Researcher: The target is a DUF1652 domain-containing protein from Pseudomonas: MFLSALELRNIIESSFLPRRCQCTLSPDLSMTVKVYADGETDHLDLLKTGIDARRLNGCREINELIAGLRTDLQHHYIEPGHTQPMRKAL

The starting nanobody is: QVQLQESGGGLVQAGGSLRLSCAASGNISYILSMGWYRQAPGKEREFVAGIMRGLKPDYADSVKGRFTISRDNAKNTVYLQMNSLKPEDTAVYYCAVMVRRRGGSLGPELYWGQGTQVTVSS

In silico complex, binder last:
């Protein structure tokens, strides 16, 4: 059972609503997931890169991915080397 | 928070059928996926079948063609129809449900049922 890139992105991005989530897929099927902080900011609470989309073939694999992203989000994981935008003051 | 109610297990002769049910209730905004795992004595828990919103059902190779998973969205209930049962299907079957709770900020979370015994005699 294979997913289209659009279906996979929709599942992941909708999983984190109402948080803004951007899932992008490169031509080599490496996937990046960004989850933004609440509010009017481009500050990330999660940046995960290097996800091998070729392994995401079914419900089991997608569930494992989303559970891992939830854990990463709880810990505000940011892939090393990324420079964050400055948070707006409220 | 979220409760899972499993039913439908029991003892059956080889070649027989059983239908498992798992109903989710409580603080639920939406259910991303529902499915079944099983664990036989002395073995690791293994995936059996799963249903995810927007996807065709997914099955372990060992049960394809014999088991059918289905979901009743109005009742937040998943079913596993198990046909042509074999002694090697004997295990505790666990419902697994990926749920987004109301007011949660971290995305969907995995919940497990208590397990129901399925025993297939030869």
């Amino acid at each position: 059972m294979f997913l289209s890139a659009l279906e996979l992105r929709n599942i992941i991005e909708s999983s984190f609503l109402p948080r803004r989530c951007q899932c992008t897929l490169s031509p080599d099927l490496s996937m990046t997931v960004k989850v933004y902080a609440d509010g009017e900011t481009d500050h990330l609470d999660l940046l995960k890169t290097g996800i091998d989309a070729r392994r995401l073939n079914g419900c089991r694999e997608i569930n494992e991915l989303i559970a891992g992203l939830r854990t990463d989000l709880q810990h505000h994981y940011i892939e090393p080397g990324h420079t964050q935008p400055m948070r707006k003051a409220l | 928070q979220v409760q899972l109610q499993e039913s439908g297990g029991g003892l059956v002769q080889a070649g027989g059928s059983l239908r498992l049910s798992c109903a989710a209730s409580g603080n639920i905004s939406y259910i991303l996926s529902m499915g079944w795992y099983r664990q036989a004595p002395g073995k690791e828990r293994e995936f059996v079948a799963g249903i995810m919103r927007g996807l065709k059902p997914d099955y372990a190779d060992s049960v394809k063609g014999r088991f059918t998973i289905s979901r009743d969205n109005a009742k937040n209930t998943v079913y596993l129809q198990m046909n042509s049962l074999k002694p090697e299907d004997t295990a505790v079957y666990y419902c697994a449900v990926m749920v987004r709770r109301r007011g949660g900020s971290l995305g969907p979370e995995l919940y497990w049922g208590q397990g129901t015994q399925v025993t297939v005699s030869s």

Modeller: All structures and binding outcomes here are computed predictions, with no experimental support.

Researcher: Numbering each chain sequentially, the first candidate changes the binder's Y to I at position 30 and G to Y at position 107. Y30 hydrogen-bonds to the backbone of target S14 and S15, and G107's backbone to target R70. Does binding survive intact?

Modeller: No, predicted binding weakens greatly, with no reliable bound arrangement. Isoleucine lacks tyrosine's hydroxyl, and a ring at 107 may crowd a close backbone approach. The starting design remains the parent sequence.

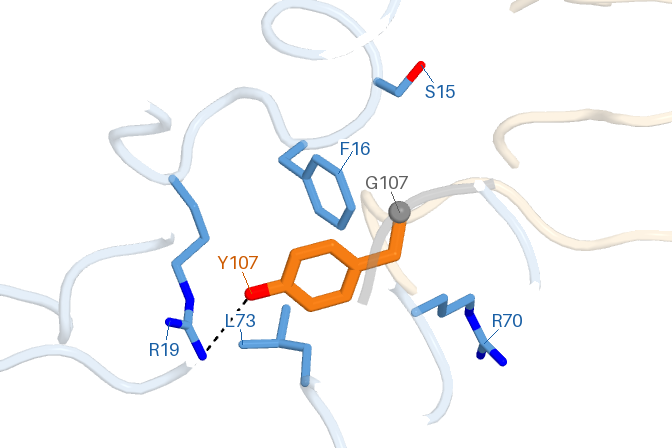
G to Y at position 107 is shown with target S15, F16, R19, R70 and L73, with the old residue gray, the new orange and the target's blue. The close-ups each come from a single predicted structure, whose polar contacts are dashed; the text counts only contacts that most of the models share.

Researcher: Binder S33 hydrogen-bonds to target N63, and M52 rests against target I11, C59 and I62. Following S to D at position 33 and M to L at position 52, how does binding compare with the parent sequence?

Modeller: It is predicted to be far worse, and the placement is uncertain. Aspartate may bring charge where a neutral hydroxyl fits, though leucine's different shape could also matter.

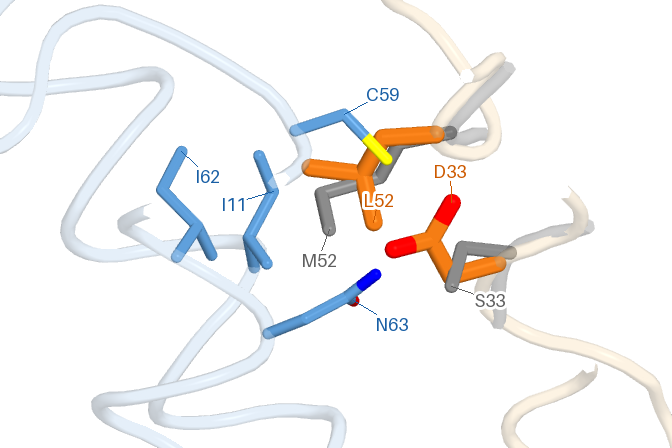
S to D at position 33 and M to L at position 52 are overlaid on the earlier pose, with target I11, C59, I62 and N63.

Researcher: Binder R101 lies near the similarly charged target R70, and P108 touches target S15 and I66. After R to G at position 101 and P to I at position 108, is binding more or less avid?

Modeller: Much less avid, the prediction suggests, with no dependable pose. Adding glycine and removing proline may loosen the binder's CDR3 loop, outweighing any relief from repulsion.

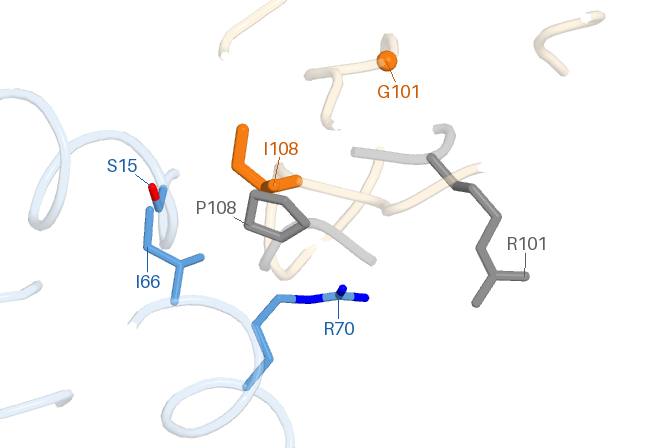
R to G at position 101 and P to I at position 108 appear with target S15, I66 and R70.

Researcher: How would M to I at position 52 and L to V at position 106 change engagement? Binder M52 covers target I11, C59 and I62, while L106 lies against target R70, L73 and Q74.

Modeller: Modelled engagement is about unchanged, so the parent sequence stays. V106 keeps the same partners. I52 loses target I11, while binder F47 gains packing against target C59, and binder D58 against target G58 and C59. Both sites seem to accept these branched hydrophobic residues.

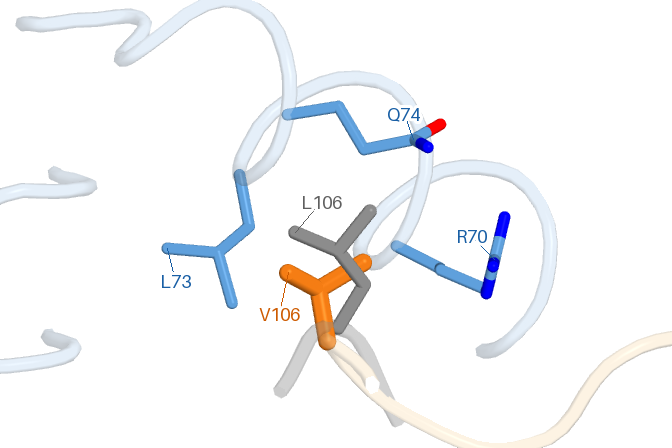
L to V at position 106 appears with target R70, L73 and Q74.

Researcher: Binder R53 hydrogen-bonds to target S14, and L106 leans on the target's R70 helix. Does binding survive R to L at position 53 with L to G at position 106?

Modeller: No, it falls sharply in the prediction, leaving no trustworthy contacts. Leucine cannot supply that side-chain hydrogen bond, and glycine has no side chain to pack. Either loss could be responsible.

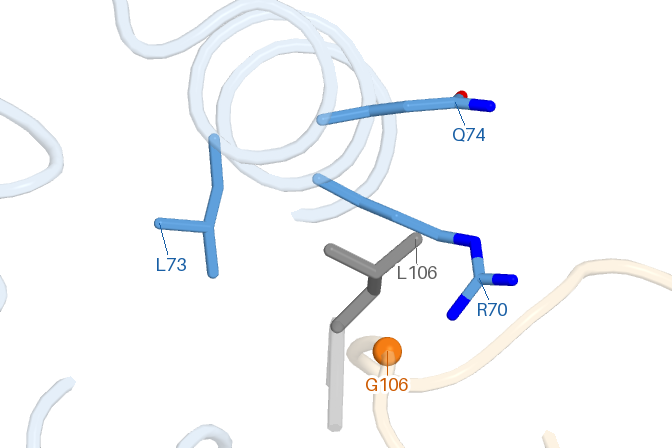
L to G at position 106 is overlaid on the earlier pose beside target R70, L73 and Q74.

Researcher: Binder D58 hydrogen-bonds to the backbone of target C59, near target E61, and M52 also touches that cysteine. Following M to Y at position 52 and D to E at position 58, how does binding compare?

Modeller: Computed binding is far below the parent sequence's, with no settled pose. Tyrosine may be too bulky for this patch, and the longer glutamate may overshoot its backbone partner.

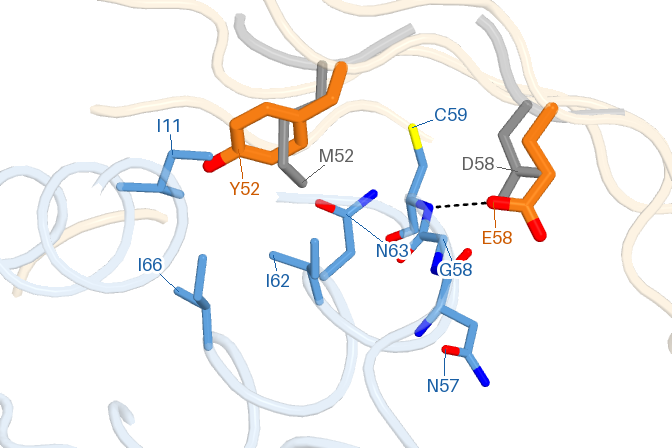
M to Y at position 52 and D to E at position 58 appear with target residues including I11, C59 and I62.

Researcher: Binder I51 only grazes target C59, while R53 bonds to target S14. After I to G at position 51 and R to A at position 53, is binding more or less avid?

Modeller: Far less avid, by prediction, and no clear complex emerges. Alanine cannot keep the hydrogen bond, and glycine may deprive the binder's CDR2 loop of internal support.

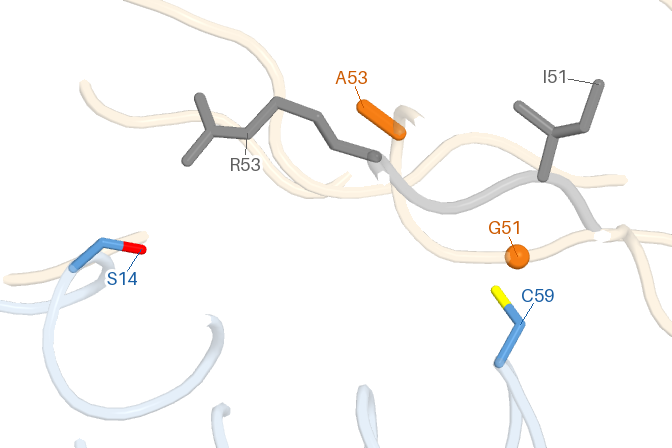
I to G at position 51 and R to A at position 53 are overlaid on the earlier pose, with target S14 and C59.

Researcher: How would I to W at position 51 and P to D at position 108 change engagement? The isoleucine brushes target C59, and the proline sits against target S15 and I66.

Modeller: They greatly weaken predicted engagement, leaving the pose unresolved. Aspartate probably suits the hydrophobic target I66 poorly, and tryptophan could distort CDR2.

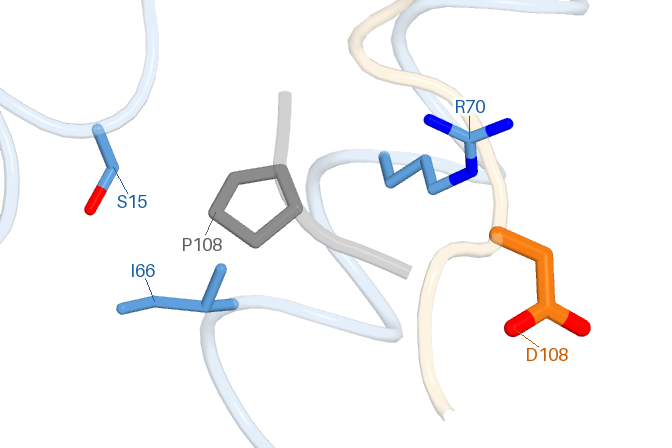
P to D at position 108 is overlaid on the earlier pose beside target S15, I66 and R70.

Researcher: Binder R101 is close to target R70, which binder L106 also touches. Does binding survive R to D at position 101 with L to G at position 106?

Modeller: No, it is expected to weaken drastically, and the binder has no convincing placement. An acid near target R70 looks attractive, but any benefit may be swamped by losing leucine's packing.

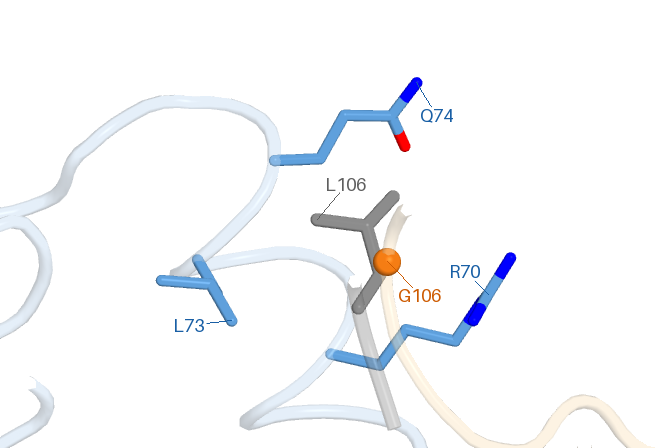
L to G at position 106 is superimposed on the earlier pose with target R70, L73 and Q74.

Researcher: Following L to F at position 106 and P to L at position 108, how does binding compare? The original leucine meets target R70, L73 and Q74, and the proline target S15 and I66.

Modeller: The candidate is predicted to bind far worse than the parent sequence, without a credible pose. Both replacements are hydrophobic, so size or loop shape probably matters too.

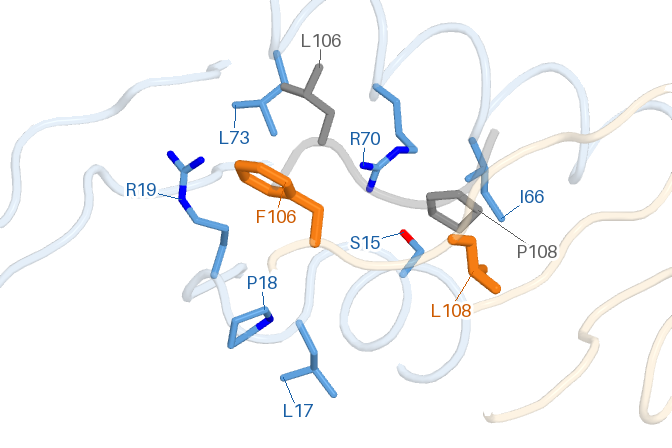
L to F at position 106 and P to L at position 108 appear with target residues including S15, I66, R70 and L73.

Researcher: Binder K56 scarcely reaches target M1, while L106 lies along the target's R70 helix. After K to Y at position 56 and L to N at position 106, is binding more or less avid?

Modeller: Much less avid in the model, with no contacts to rely on. Asparagine is roughly leucine's size but polar, which may suit target L73 poorly. The tyrosine's share is unknown.

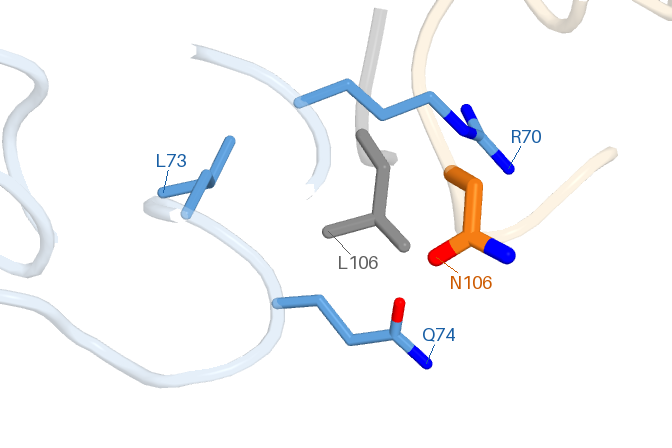
L to N at position 106 is overlaid on the earlier pose beside target R70, L73 and Q74.

Researcher: How would Y to S at position 30 and M to I at position 52 change engagement? Binder Y30 bonds to the target backbone at S14 and S15, and M52 contacts target I11, C59 and I62.

Modeller: Predicted engagement drops steeply, and the pose is uncertain. Since I52 is tolerated alongside V106, suspicion falls on serine, whose hydroxyl may not reach as far as tyrosine's.

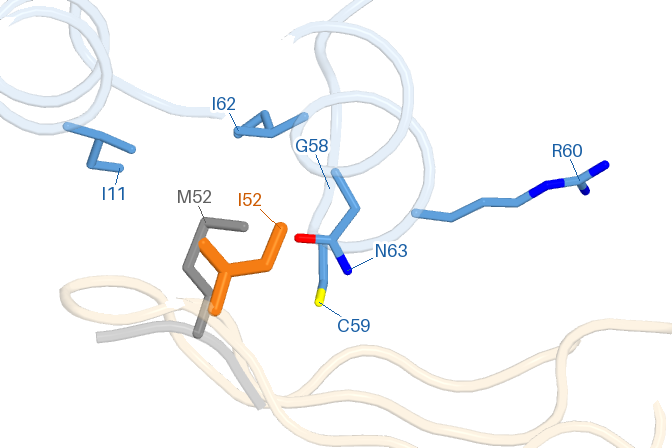
M to I at position 52 is overlaid on the earlier pose, with target residues including I11, C59 and I62.

Researcher: Binder G50 and I51 both make only glancing contact with target C59. Does binding survive G to Y at position 50 and I to V at position 51?

Modeller: No, computed binding is much weaker, with no well-defined complex. Such faint contacts don't explain it, although there may be no room for a ring at 50.

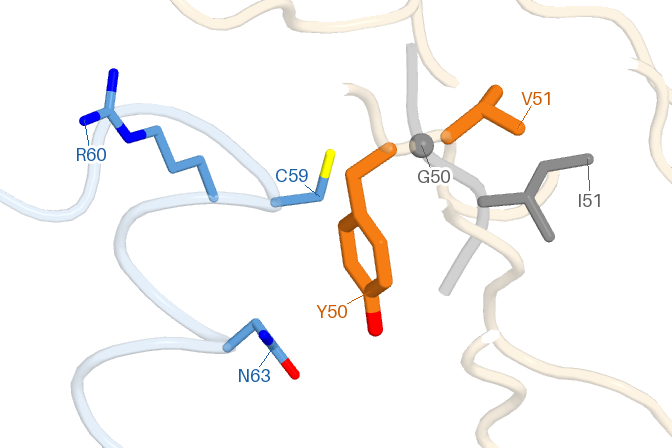
G to Y at position 50 and I to V at position 51 appear with target C59, R60 and N63.

Researcher: Binder P108 touches target S15 and I66, and E109 lies against target R70, forming a salt bridge. Following P to S at position 108 and E to W at position 109, how does binding compare?

Modeller: It is predicted to be worse than the parent sequence's, and the new contacts are unclear. Tryptophan cannot keep the salt bridge, and serine may relax the loop.

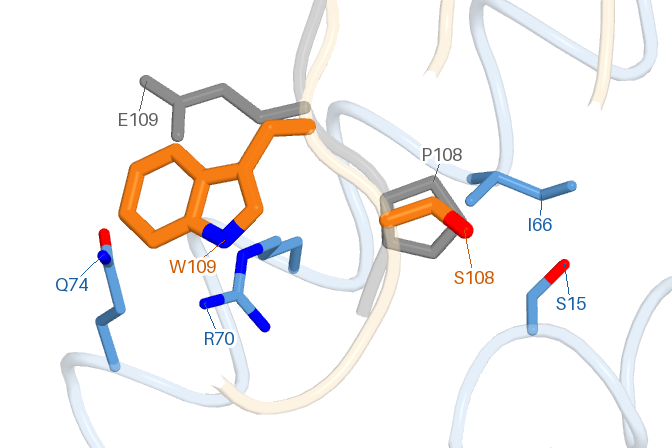
P to S at position 108 and E to W at position 109 appear with target S15, I66, R70 and Q74.

Researcher: Binder L32 rests on target I66, and E109 pairs with target R70. After L to G at position 32 and E to Q at position 109, is binding more or less avid?

Modeller: Far less avid, the model suggests, with no secure placement. Glycine removes a hydrophobic side chain and glutamine a complementary charge, and either could account for it.

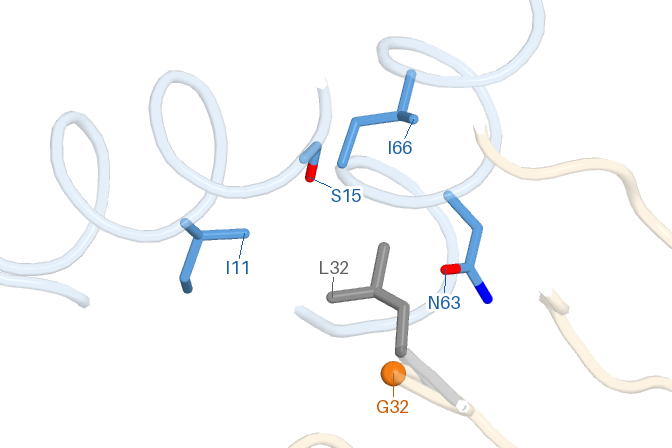
L to G at position 32 is overlaid on the earlier pose with target I11, S15, N63 and I66.

Researcher: How would G to S at position 104 and S to M at position 105 change engagement? Binder G104 has no consistent target contact, and S105's backbone hydrogen-bonds to target R19.

Modeller: They greatly strengthen predicted engagement, and this candidate becomes the parent sequence. M105 keeps the backbone bond and adds packing against target P18, R19 and D38, while S104 skims target L17, P18 and R70. Binder M98 now reaches target I66, and binder R100 gains packing against target L17 and a hydrogen bond to target S14's backbone. Methionine's long, flexible side chain plausibly covers loop surface that serine cannot, but the two replacements' contributions aren't separable.

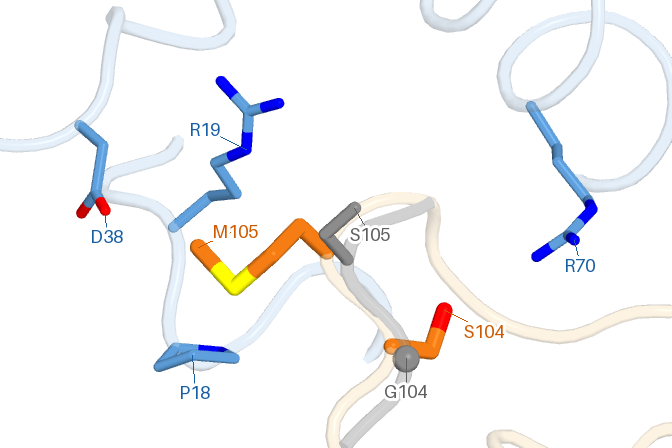
G to S at position 104 and S to M at position 105 appear with target P18, R19, D38 and R70.

Researcher: Binder R101 still sits near target R70, and L110 has no lasting target partner. Does binding survive R to N at position 101 and L to R at position 110?

Modeller: Yes, and it is predicted to improve, making this the parent sequence. N101 makes no steady target contact, while R110 forms a salt bridge with target E64. Removing a repulsion and adding an attraction may both help.

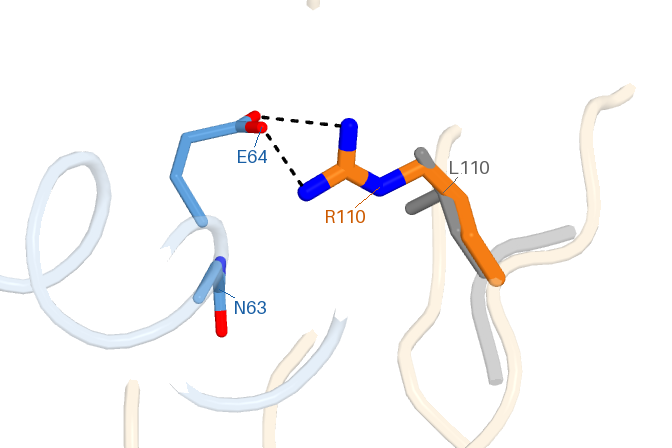
L to R at position 110 appears with target N63 and E64.

Researcher: Binder M52 now touches target I11, C59, I62 and N63, while K56 has no regular contact. Following M to I at position 52 and K to G at position 56, how does binding compare?

Modeller: Predicted binding is comparable, so neither replacement is kept. I52 retains only target C59 and I62, and G56 stays unengaged. Binder F47 picks up target C59 and binder L55 target E7, which may compensate.

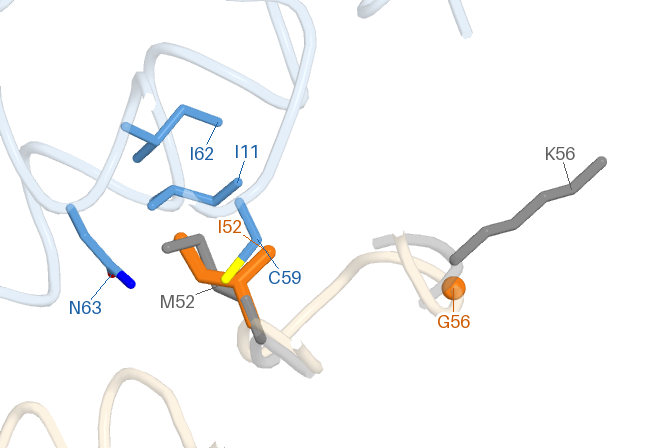
M to I at position 52 and K to G at position 56 appear with target I11, C59, I62 and N63.

Researcher: Which design is best overall?

Modeller: The one carrying N101, S104, M105 and R110, which has a confidently modelled interface and is predicted to bind far better than the start: QVQLQESGGGLVQAGGSLRLSCAASGNISYILSMGWYRQAPGKEREFVAGIMRGLKPDYADSVKGRFTISRDNAKNTVYLQMNSLKPEDTAVYYCAVMVRNRGSMLGPERYWGQGTQVTVSS

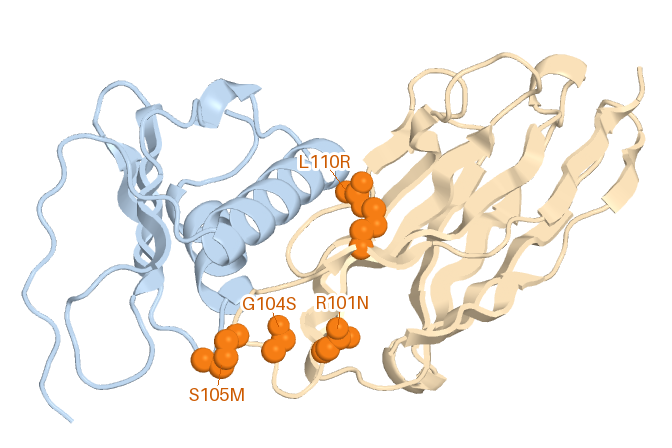
The whole final complex shows the target in pale blue, the binder in pale orange and side chains that differ from the start as orange spheres.

Researcher: What does this target want from a binder?

Modeller: The predictions favor well-fitted hydrophobic side chains against its helices. Binder L32, M98 and P108 gather around target I66. Methionine or isoleucine at binder position 52 covers target C59 and I62, and leucine or valine at 106 lies against target R70, L73 and Q74. Binder F47 and L55 extend the packing to target R60 and I11, respectively. For the target's loop at P18 and R19, they favor binder M105 together with S104.

They also favor complementary charges, with binder E109 facing target R70, and binder R110 facing target E64 alongside a neutral residue at 101. Binder S33, D58, R100 and the G107 backbone supply hydrogen bonds. Binder Y30 and R53 do so at the start but aren't among the final design's main contacts.

The predictions argue against glycine, asparagine or phenylalanine at binder position 106, replacing P108, removing E109's charge, and putting aromatic rings at 50, 51, 52 or 107. Each warning is an inference, because every candidate carries paired replacements.